Mutating a nanobody against armadillo repeat-containing protein 8

The target was armadillo repeat-containing protein 8 from Symbiodiniaceae, possibly a single domain of it: MLSLHSENSRVQAFGCALLQSCACNSPEMRIRIGEMGGVEAIVQAMQQDLKAANVQAFGASALQSLAMQNQDNVRRCHKLKVVDLVADAMEAHPYSLKLREFGEMLTNTIEG

The starting nanobody, numbered sequentially rather than by an antibody scheme, was: EVQLVESGGGLVQAGGSLRLSCVASGITLALSELAWYRQPPGNERDWVATIYRDRTLYADSVKGRFTVSRDNAKNTLYLQMNSLEPEDTATYYCWDDDAGIWGQGTLVTVSS

Modelled complex:
């Protein structure tokens, strides 16, 4: 789904949106996605395509949903330096209000 | 299947006004992060404005003269352009960041 040679940023953003949708109202899905490497896959998609604002915004949203009330996923985010990644993304895309909103929420969840 | 179609461009005298429309099909604009970009002749696409939920952001060069808005009932994004200057001459594109798609563009020519 989040393949290395996806056609473009739309495929990666869609994959992140699907993971967010699965995680947002299901604590069980947060656990399962985390155990399957979902946090790592989202971070990799964001790192591969820093210039794609939609990938950054959907990625931050998905990570926020996974980290909500889930300490294992918060720990995964710490290990992958997600706060730094999100800061870089927001600096690269000052025009994106969605990325700003979810990036700030995610940073608070990880650090708070 | 997801499509954005801009309209409302044309020739206008400096100091005049135009309203651009971007009608979406296959997606609901209300939840999307949407933007207007413009491409002056012989130049790269420049960001103009972003709208997400109830928040807006504008490029400095258009602040105070342009207003972005959305009519959710008509699934349409608007750009109201006032006090037009020859430097505003460009092809204007709407962009849906969530879907990662561009419209076809509508040409605005501002004569002095």
């Amino acid at each position: 789904m989040l393949s290395l040679h996806s056609e473009n940023s739309r495929v990666q953003a869609f994959g992140c949106a699907l993971l967010q949708s699965c995680a947002c109202n299901s604590p069980e899905m947060r656990i399962r996605i985390g155990e399957m490497g979902g946090v790592e896959a989202i971070v990799q998609a964001m790192q591969q395509d820093l210039k794609a604002a939609n990938v950054q915004a959907f990625g931050a949203s998905a990570l926020q949903s996974l980290a909500m009330q889930n300490q294992d996923n918060v720990r995964r985010c710490h290990k992958l330096k997600v706060v730094d990644l999100v800061a870089d993304a927001m600096e690269a895309h000052p025009y994106s209000l969605k990325l700003r909103e979810f990036g700030e929420m995610l940073t608070n969840t990880i650090e708070g | 299947e997801v499509q954005l179609v801009e309209s409302g461009g044309g020739l206008v005298q400096a100091g005049g006004s135009l309203r651009l429309s971007c009608v979406a099909s296959g997606i609901t604009l209300a939840l999307s992060e949407l933007a207007w970009y413009r491409q002056p002749p012989g130049n790269e696409r420049d960001w103009v404005a972003t709208i997400y939920r109830d928040r807006t952001l504008y490029a400095d060069s258009v602040k105070g003269r342009f207003t972005v808005s959305r009519d959710n009932a008509k699934n349409t994004l608007y750009l109201q352009m006032n006090s037009l200057e020859p430097e505003d001459t460009a092809t204007y594109y709407c962009w849906d960041d969530d879907a990662g798609i561009w419209g076809q563009g509508t040409l605005v020519t501002v004569s002095s």

However plausible they seem, all the structures and binding effects described here were computed, not measured.

The first candidate changed the binder's tyrosine 52 to tryptophan, in CDR2, and the predicted effect on binding was favorable. Tyr52 had rested against the target's Leu97 and Lys98. Trp52 kept both contacts and also reached Glu101 and Phe102, suggesting that the larger ring covered more of this helix. It became the baseline, the design on which further mutations were made.

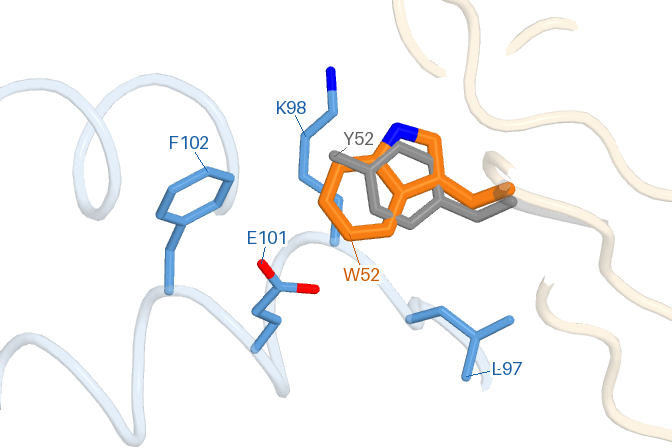
Tyrosine 52 to tryptophan, with the old side chain gray, the new one orange, and the target's Leu97, Lys98, Glu101 and Phe102 blue. The close-ups each come from a single predicted structure, whose polar contacts are dashed; the description keeps to bonds found in a majority of the models.

With tryptophan 52 to glutamate, aspartate 98 to valine and isoleucine 101 to tryptophan, predicted affinity decreased. Glu52 lost the packing on the target's Glu101 and Phe102 and brought a negative charge close to that glutamate. In CDR3, Val98 gave up a salt bridge to the target's Lys98 and only grazed Phe58. New contacts, including Trp101 against the target's Arg10, apparently did not compensate, and the baseline stood.

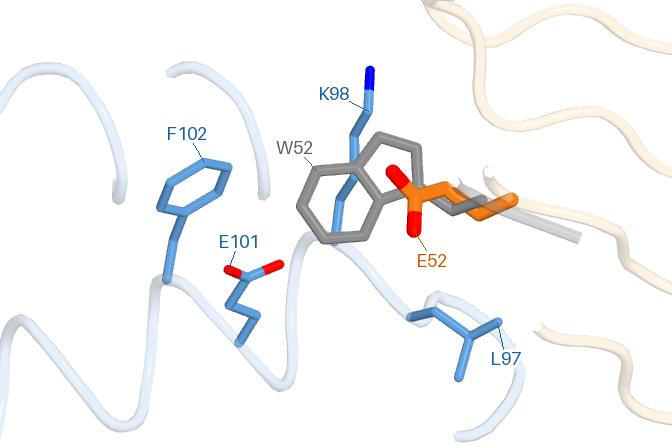
Tryptophan 52 to glutamate, beside the target's Leu97, Lys98, Glu101 and Phe102.

For the arginine 55 to tyrosine variant, the modelled interface bound far worse. Arg55, in CDR2, had formed a salt bridge with the target's Glu101, which a neutral ring could not reproduce. The variant had no reliable placement on the target, suggesting that this charge pair helped hold the complex together.

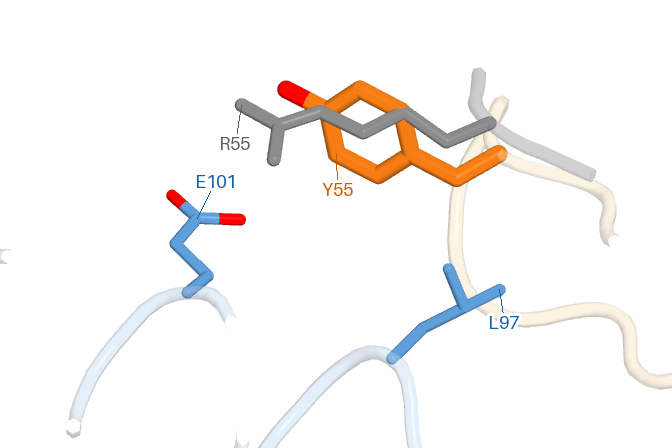
Arginine 55 to tyrosine, near the target's Leu97 and Glu101.

Given glutamate 33 to glycine and isoleucine 101 to arginine, the binder was expected to bind far worse. Glu33, in CDR1, had hydrogen-bonded to the target's Ser96 and to the backbone of Leu97 and Lys98, whereas Ile101 had made no lasting contact. No dependable complex emerged. The loss of Glu33 was the likelier cause, although this pair could not establish that.

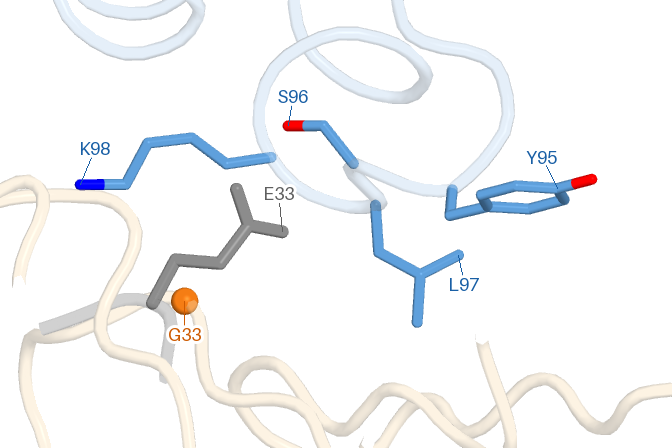
Glutamate 33 to glycine, with the target's Tyr95, Ser96, Leu97 and Lys98.

The next candidate combined glutamate 33 to tryptophan with aspartate 97 to tyrosine, and by the model's reckoning it was a far weaker binder than the baseline. Its position on the target was uncertain. Tryptophan lacked the oxygens with which Glu33 accepted hydrogen bonds, and the CDR3 mutation also replaced a residue that lay against the target's Asn54. Either could have contributed.

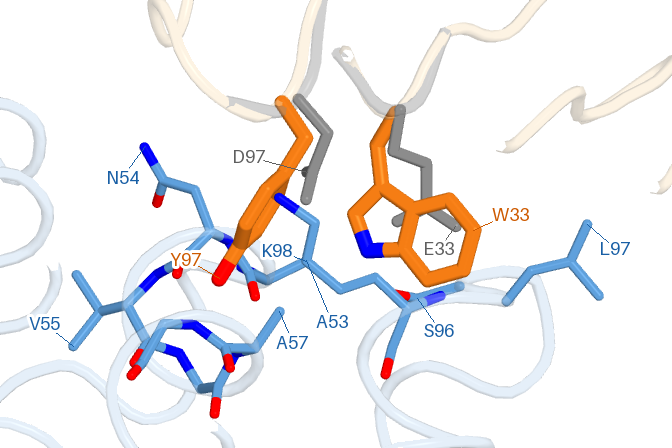
Glutamate 33 to tryptophan and aspartate 97 to tyrosine, laid onto the baseline pose near the target's Asn54, Ser96, Leu97 and Lys98.

For leucine 57 to glutamine, in CDR2, the computed effect on binding was roughly null. Leu57 had touched the target's Tyr95 and Leu97. Gln57 kept Leu97, lost Tyr95 and gained a hydrogen bond to the target's Arg100. The polar contact seemed to offset the lost packing, and leucine was retained.

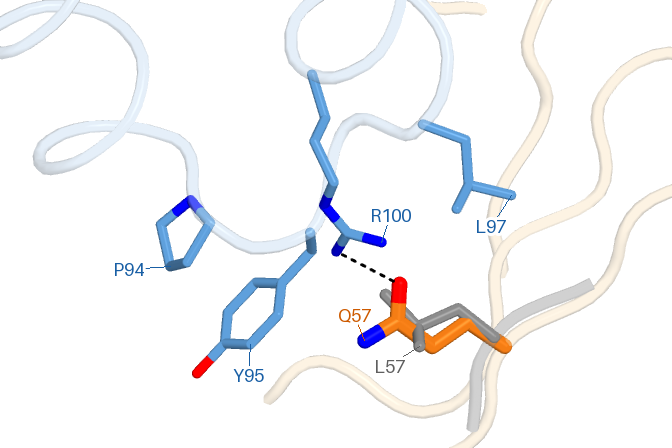
Leucine 57 to glutamine, among the target's Pro94, Tyr95, Leu97 and Arg100.

With aspartate 97 to tyrosine and aspartate 98 to asparagine, predicted affinity increased. Tyr97 traded contact with the target's Asn54 for packing against Ala53 and Ser96. Asn98 lost the salt bridge to the target's Lys98 but stayed against Phe58, and its backbone formed a hydrogen bond to Asn54. The salt bridge thus appeared dispensable, and Tyr97 tolerable when Glu33 was present. Both mutations entered the baseline, their separate contributions unknown.

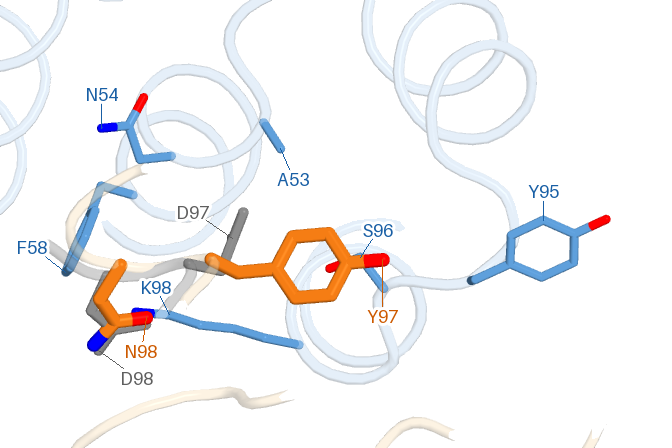
Aspartate 97 to tyrosine and aspartate 98 to asparagine, with the target's Ala53, Asn54, Phe58, Ser96 and Lys98.

For glutamate 33 to glycine on its own, the modelled interface bound far worse, and the binder found no convincing pose. Removing this side chain was therefore enough to undo the predicted complex. Its carboxylate probably suited the spot where the target's Ser96 leads into a helix, because backbone NH groups at the start of a helix need hydrogen-bond acceptors.

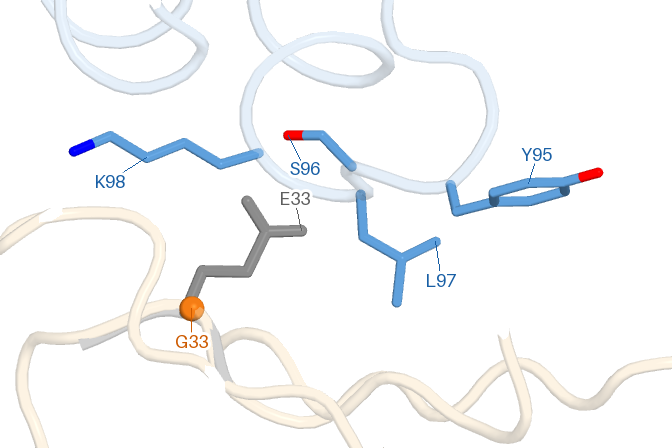
Glutamate 33 to glycine, laid onto the baseline pose beside the target's Ser96, Leu97 and Lys98.

Given arginine 53 to lysine, tyrosine 97 to tryptophan and asparagine 98 to alanine, the binder was expected to bind far worse. Lys53, in CDR2, preserved a salt bridge to the target's Glu101, and Trp97 added Tyr95 to its contacts. Ala98 still touched the target's Phe58 but lost the backbone hydrogen bond to Asn54. These modest differences did not explain so large a drop.

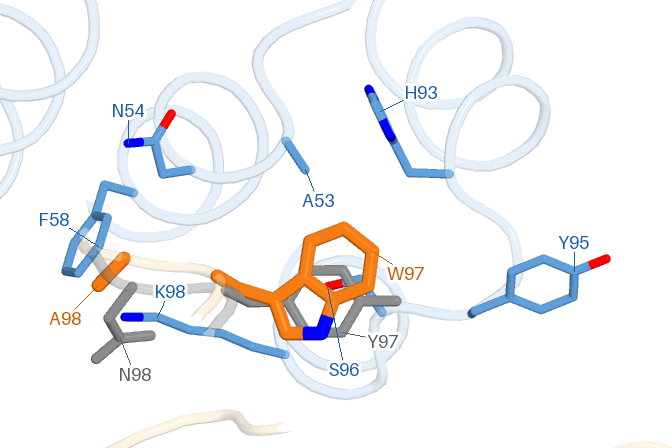
Tyrosine 97 to tryptophan and asparagine 98 to alanine, near the target's Ala53, Asn54, Phe58, Tyr95 and Ser96.

Pairing glutamate 33 to glycine with glycine 100 to glutamate gave, by the model's reckoning, a far weaker binder with no settled orientation. Gly100, in CDR3, had only brushed the target's Asn54. Since Gly33 alone had done comparable damage, this candidate showed little about Glu100 except that it offered no rescue.

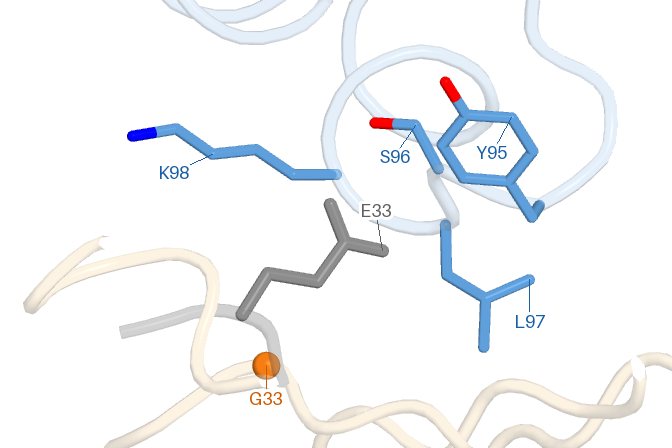
Glutamate 33 to glycine, alongside the target's Tyr95, Ser96, Leu97 and Lys98.

For threonine 50 to isoleucine, in CDR2, the predicted effect on binding was strongly unfavorable. Thr50 had hydrogen-bonded to the backbone of the target's Tyr95 while touching Leu97. Isoleucine is similarly branched but larger and without a hydroxyl, so the lost bond, crowding or both may explain why the variant could not be placed reliably.

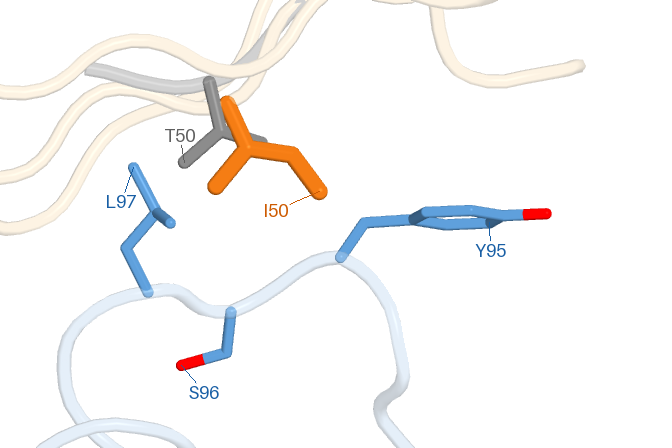
Threonine 50 to isoleucine, laid onto the baseline pose by the target's Tyr95, Ser96 and Leu97.

With arginine 53 to lysine and asparagine 98 to leucine, computed affinity decreased. Lys53 again kept the salt bridge to the target's Glu101. Leu98 lay against the target's Phe58 but, like Ala98, lacked the backbone bond to Asn54. Asparagine may have favored a loop shape that allowed this bond, although Lys53, present in both candidates, could also have been responsible.

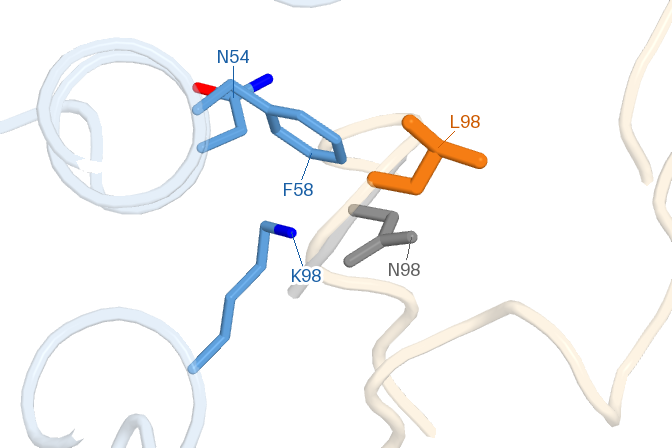
Asparagine 98 to leucine, with the target's Asn54, Phe58 and Lys98.

For the glycine 100 to alanine variant, the modelled interface bound better. In place of glycine's faint contact with the target's Asn54, the backbone of Ala100 hydrogen-bonded to the target's Arg10. Alanine restricts backbone motion and may have steadied CDR3 in a useful shape. This candidate became the baseline.

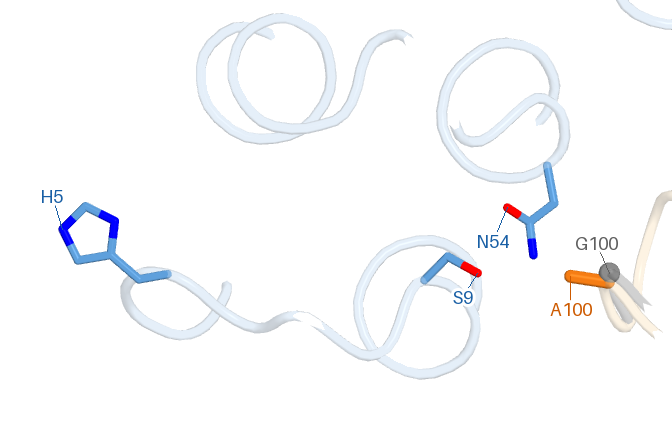
Glycine 100 to alanine, near the target's His5, Ser9 and Asn54.

Given tryptophan 52 to proline, the binder was expected to bind far worse, and no credible complex was obtained. In this baseline, Trp52 had covered the target's Leu97 and Lys98 and hydrogen-bonded to Glu101. Proline offered neither the broad ring nor its NH donor, and may also have distorted CDR2.

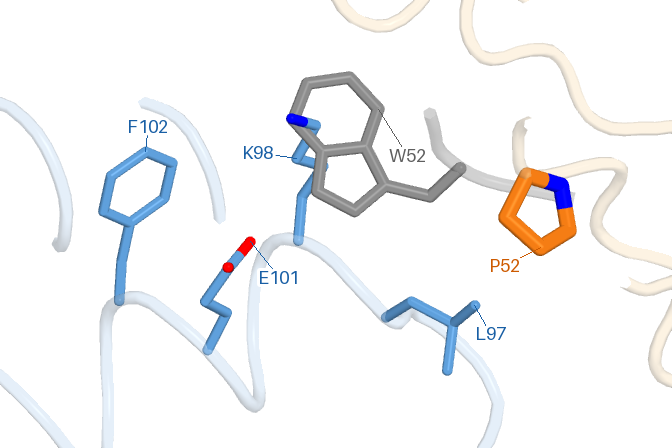
Tryptophan 52 to proline, facing the target's Leu97, Lys98, Glu101 and Phe102.

Threonine 50 to isoleucine was then tried on the baseline containing Ala100, and by the model's reckoning it was again a far weaker binder. Its pose remained undetermined. The change in CDR3 had evidently not relieved the need for threonine, whose hydroxyl still bonded to the backbone of the target's Tyr95 in the baseline.

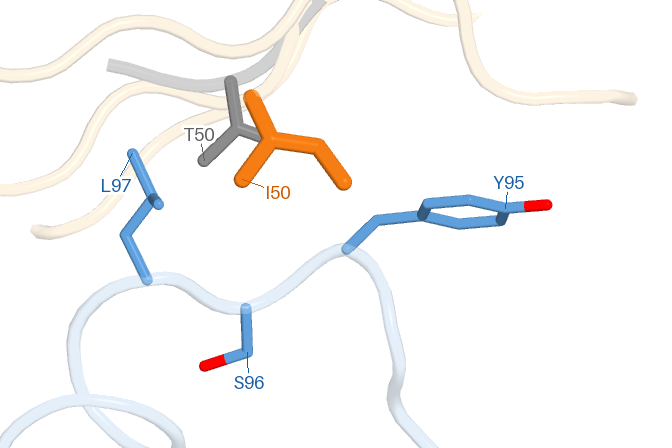
Threonine 50 to isoleucine, overlaid on the baseline pose with the target's Tyr95, Ser96 and Leu97.

For asparagine 98 to arginine together with alanine 100 to glycine, the predicted effect was strongly unfavorable. Both positions lost their backbone hydrogen bonds, to the target's Asn54 and Arg10 respectively. The binder shifted, and Trp52 lost its bond to the target's Glu101. Restoring glycine reversed an earlier gain, and arginine may have been repelled by the target's Lys98, but the two effects were not separated.

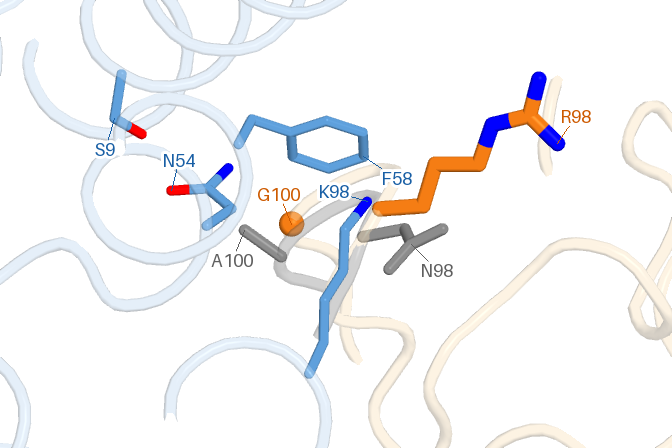
Asparagine 98 to arginine and alanine 100 to glycine, with the target's Ser9, Asn54, Phe58 and Lys98.

With leucine 57 to methionine, alanine 99 to asparagine and isoleucine 101 to valine, predicted affinity increased. Flexible Met57 reached the target's Tyr95 as well as Leu97, whereas Leu57 in this baseline touched only Leu97. In CDR3, Asn99 kept alanine's backbone bond to the target's Arg10 and added packing against it, while Val101, like isoleucine, hardly met that residue. Trp52 exchanged its hydrogen bond for packing on the target's Glu101 and Phe102, and Ala100 lost its bond to Arg10. All three mutations were carried forward, though none could be credited individually.

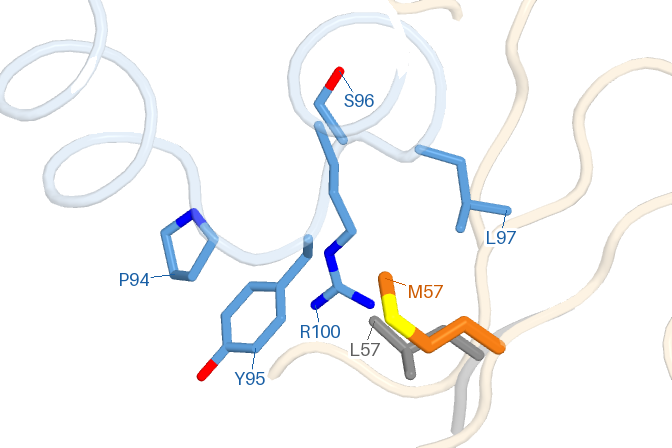
Leucine 57 to methionine, beside the target's Pro94, Tyr95, Ser96, Leu97 and Arg100.

For the glutamate 33 to asparagine variant, the modelled interface bound far worse and had no well-defined arrangement. Asparagine could still form hydrogen bonds, but it was shorter and uncharged. Polarity alone appeared insufficient to engage the target's Ser96 and the backbone of Leu97 and Lys98.

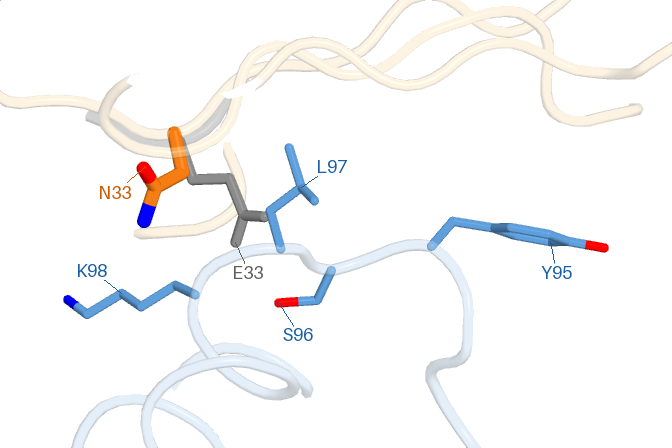
Glutamate 33 to asparagine, laid onto the baseline pose at the target's Ser96, Leu97 and Lys98.

Given glutamate 33 to aspartate, the binder was likewise expected to bind far worse, again without a trustworthy pose. Aspartate preserved the charge and was just one methylene group shorter. The carboxylate therefore probably needed glutamate's full length to reach the target's Ser96 and the adjoining backbone.

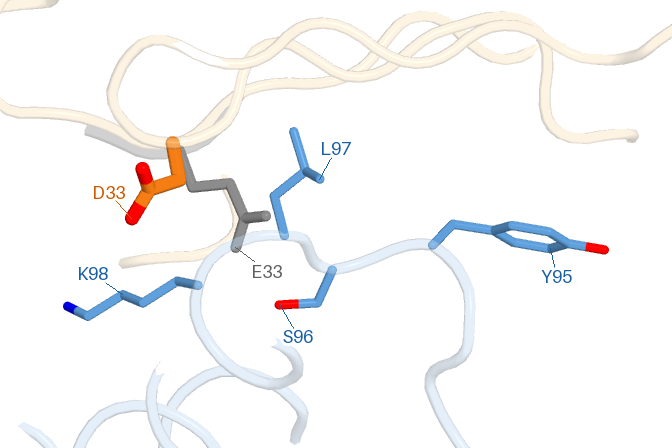
Glutamate 33 to aspartate, overlaid on the baseline pose near the target's Ser96, Leu97 and Lys98.

The best design carried Trp52, Met57, Tyr97, Asn98, Asn99, Ala100 and Val101. It had a confidently modelled interface and was predicted to bind far better than the starting nanobody.

Its sequence was: EVQLVESGGGLVQAGGSLRLSCVASGITLALSELAWYRQPPGNERDWVATIWRDRTMYADSVKGRFTVSRDNAKNTLYLQMNSLEPEDTATYYCWDYNNAVWGQGTLVTVSS

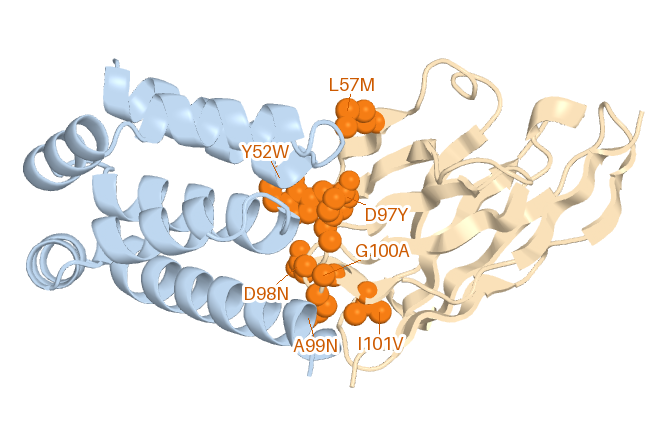
The final complex, with the target pale blue, the binder pale orange and side chains differing from the start as orange spheres.

Overall, the predictions favored a binder anchored on the target's loop and helix from Tyr95 to Phe102. That called for glutamate's length and charge at binder position 33, and threonine's small hydroxyl-bearing side chain at 50. A broad aromatic ring at 52 suited the helix surface, and Arg53 and Arg55 paired with the target's Glu101. Framework Trp47, never varied, rested on the target's Tyr95, while binder position 57 accepted leucine, glutamine or methionine.

In CDR3, the predictions favored Tyr97 with Asn98 against the target's Ala53, Asn54, Phe58 and Ser96, alanine over glycine at 100, and, as part of a combination, Asn99 against the target's Arg10. The changes to avoid were any tested replacement of Glu33, isoleucine at 50, proline at 52 and tyrosine at 55. On less direct evidence, so were an acidic residue near the target's Glu101 and nonpolar or positive side chains at binder position 98.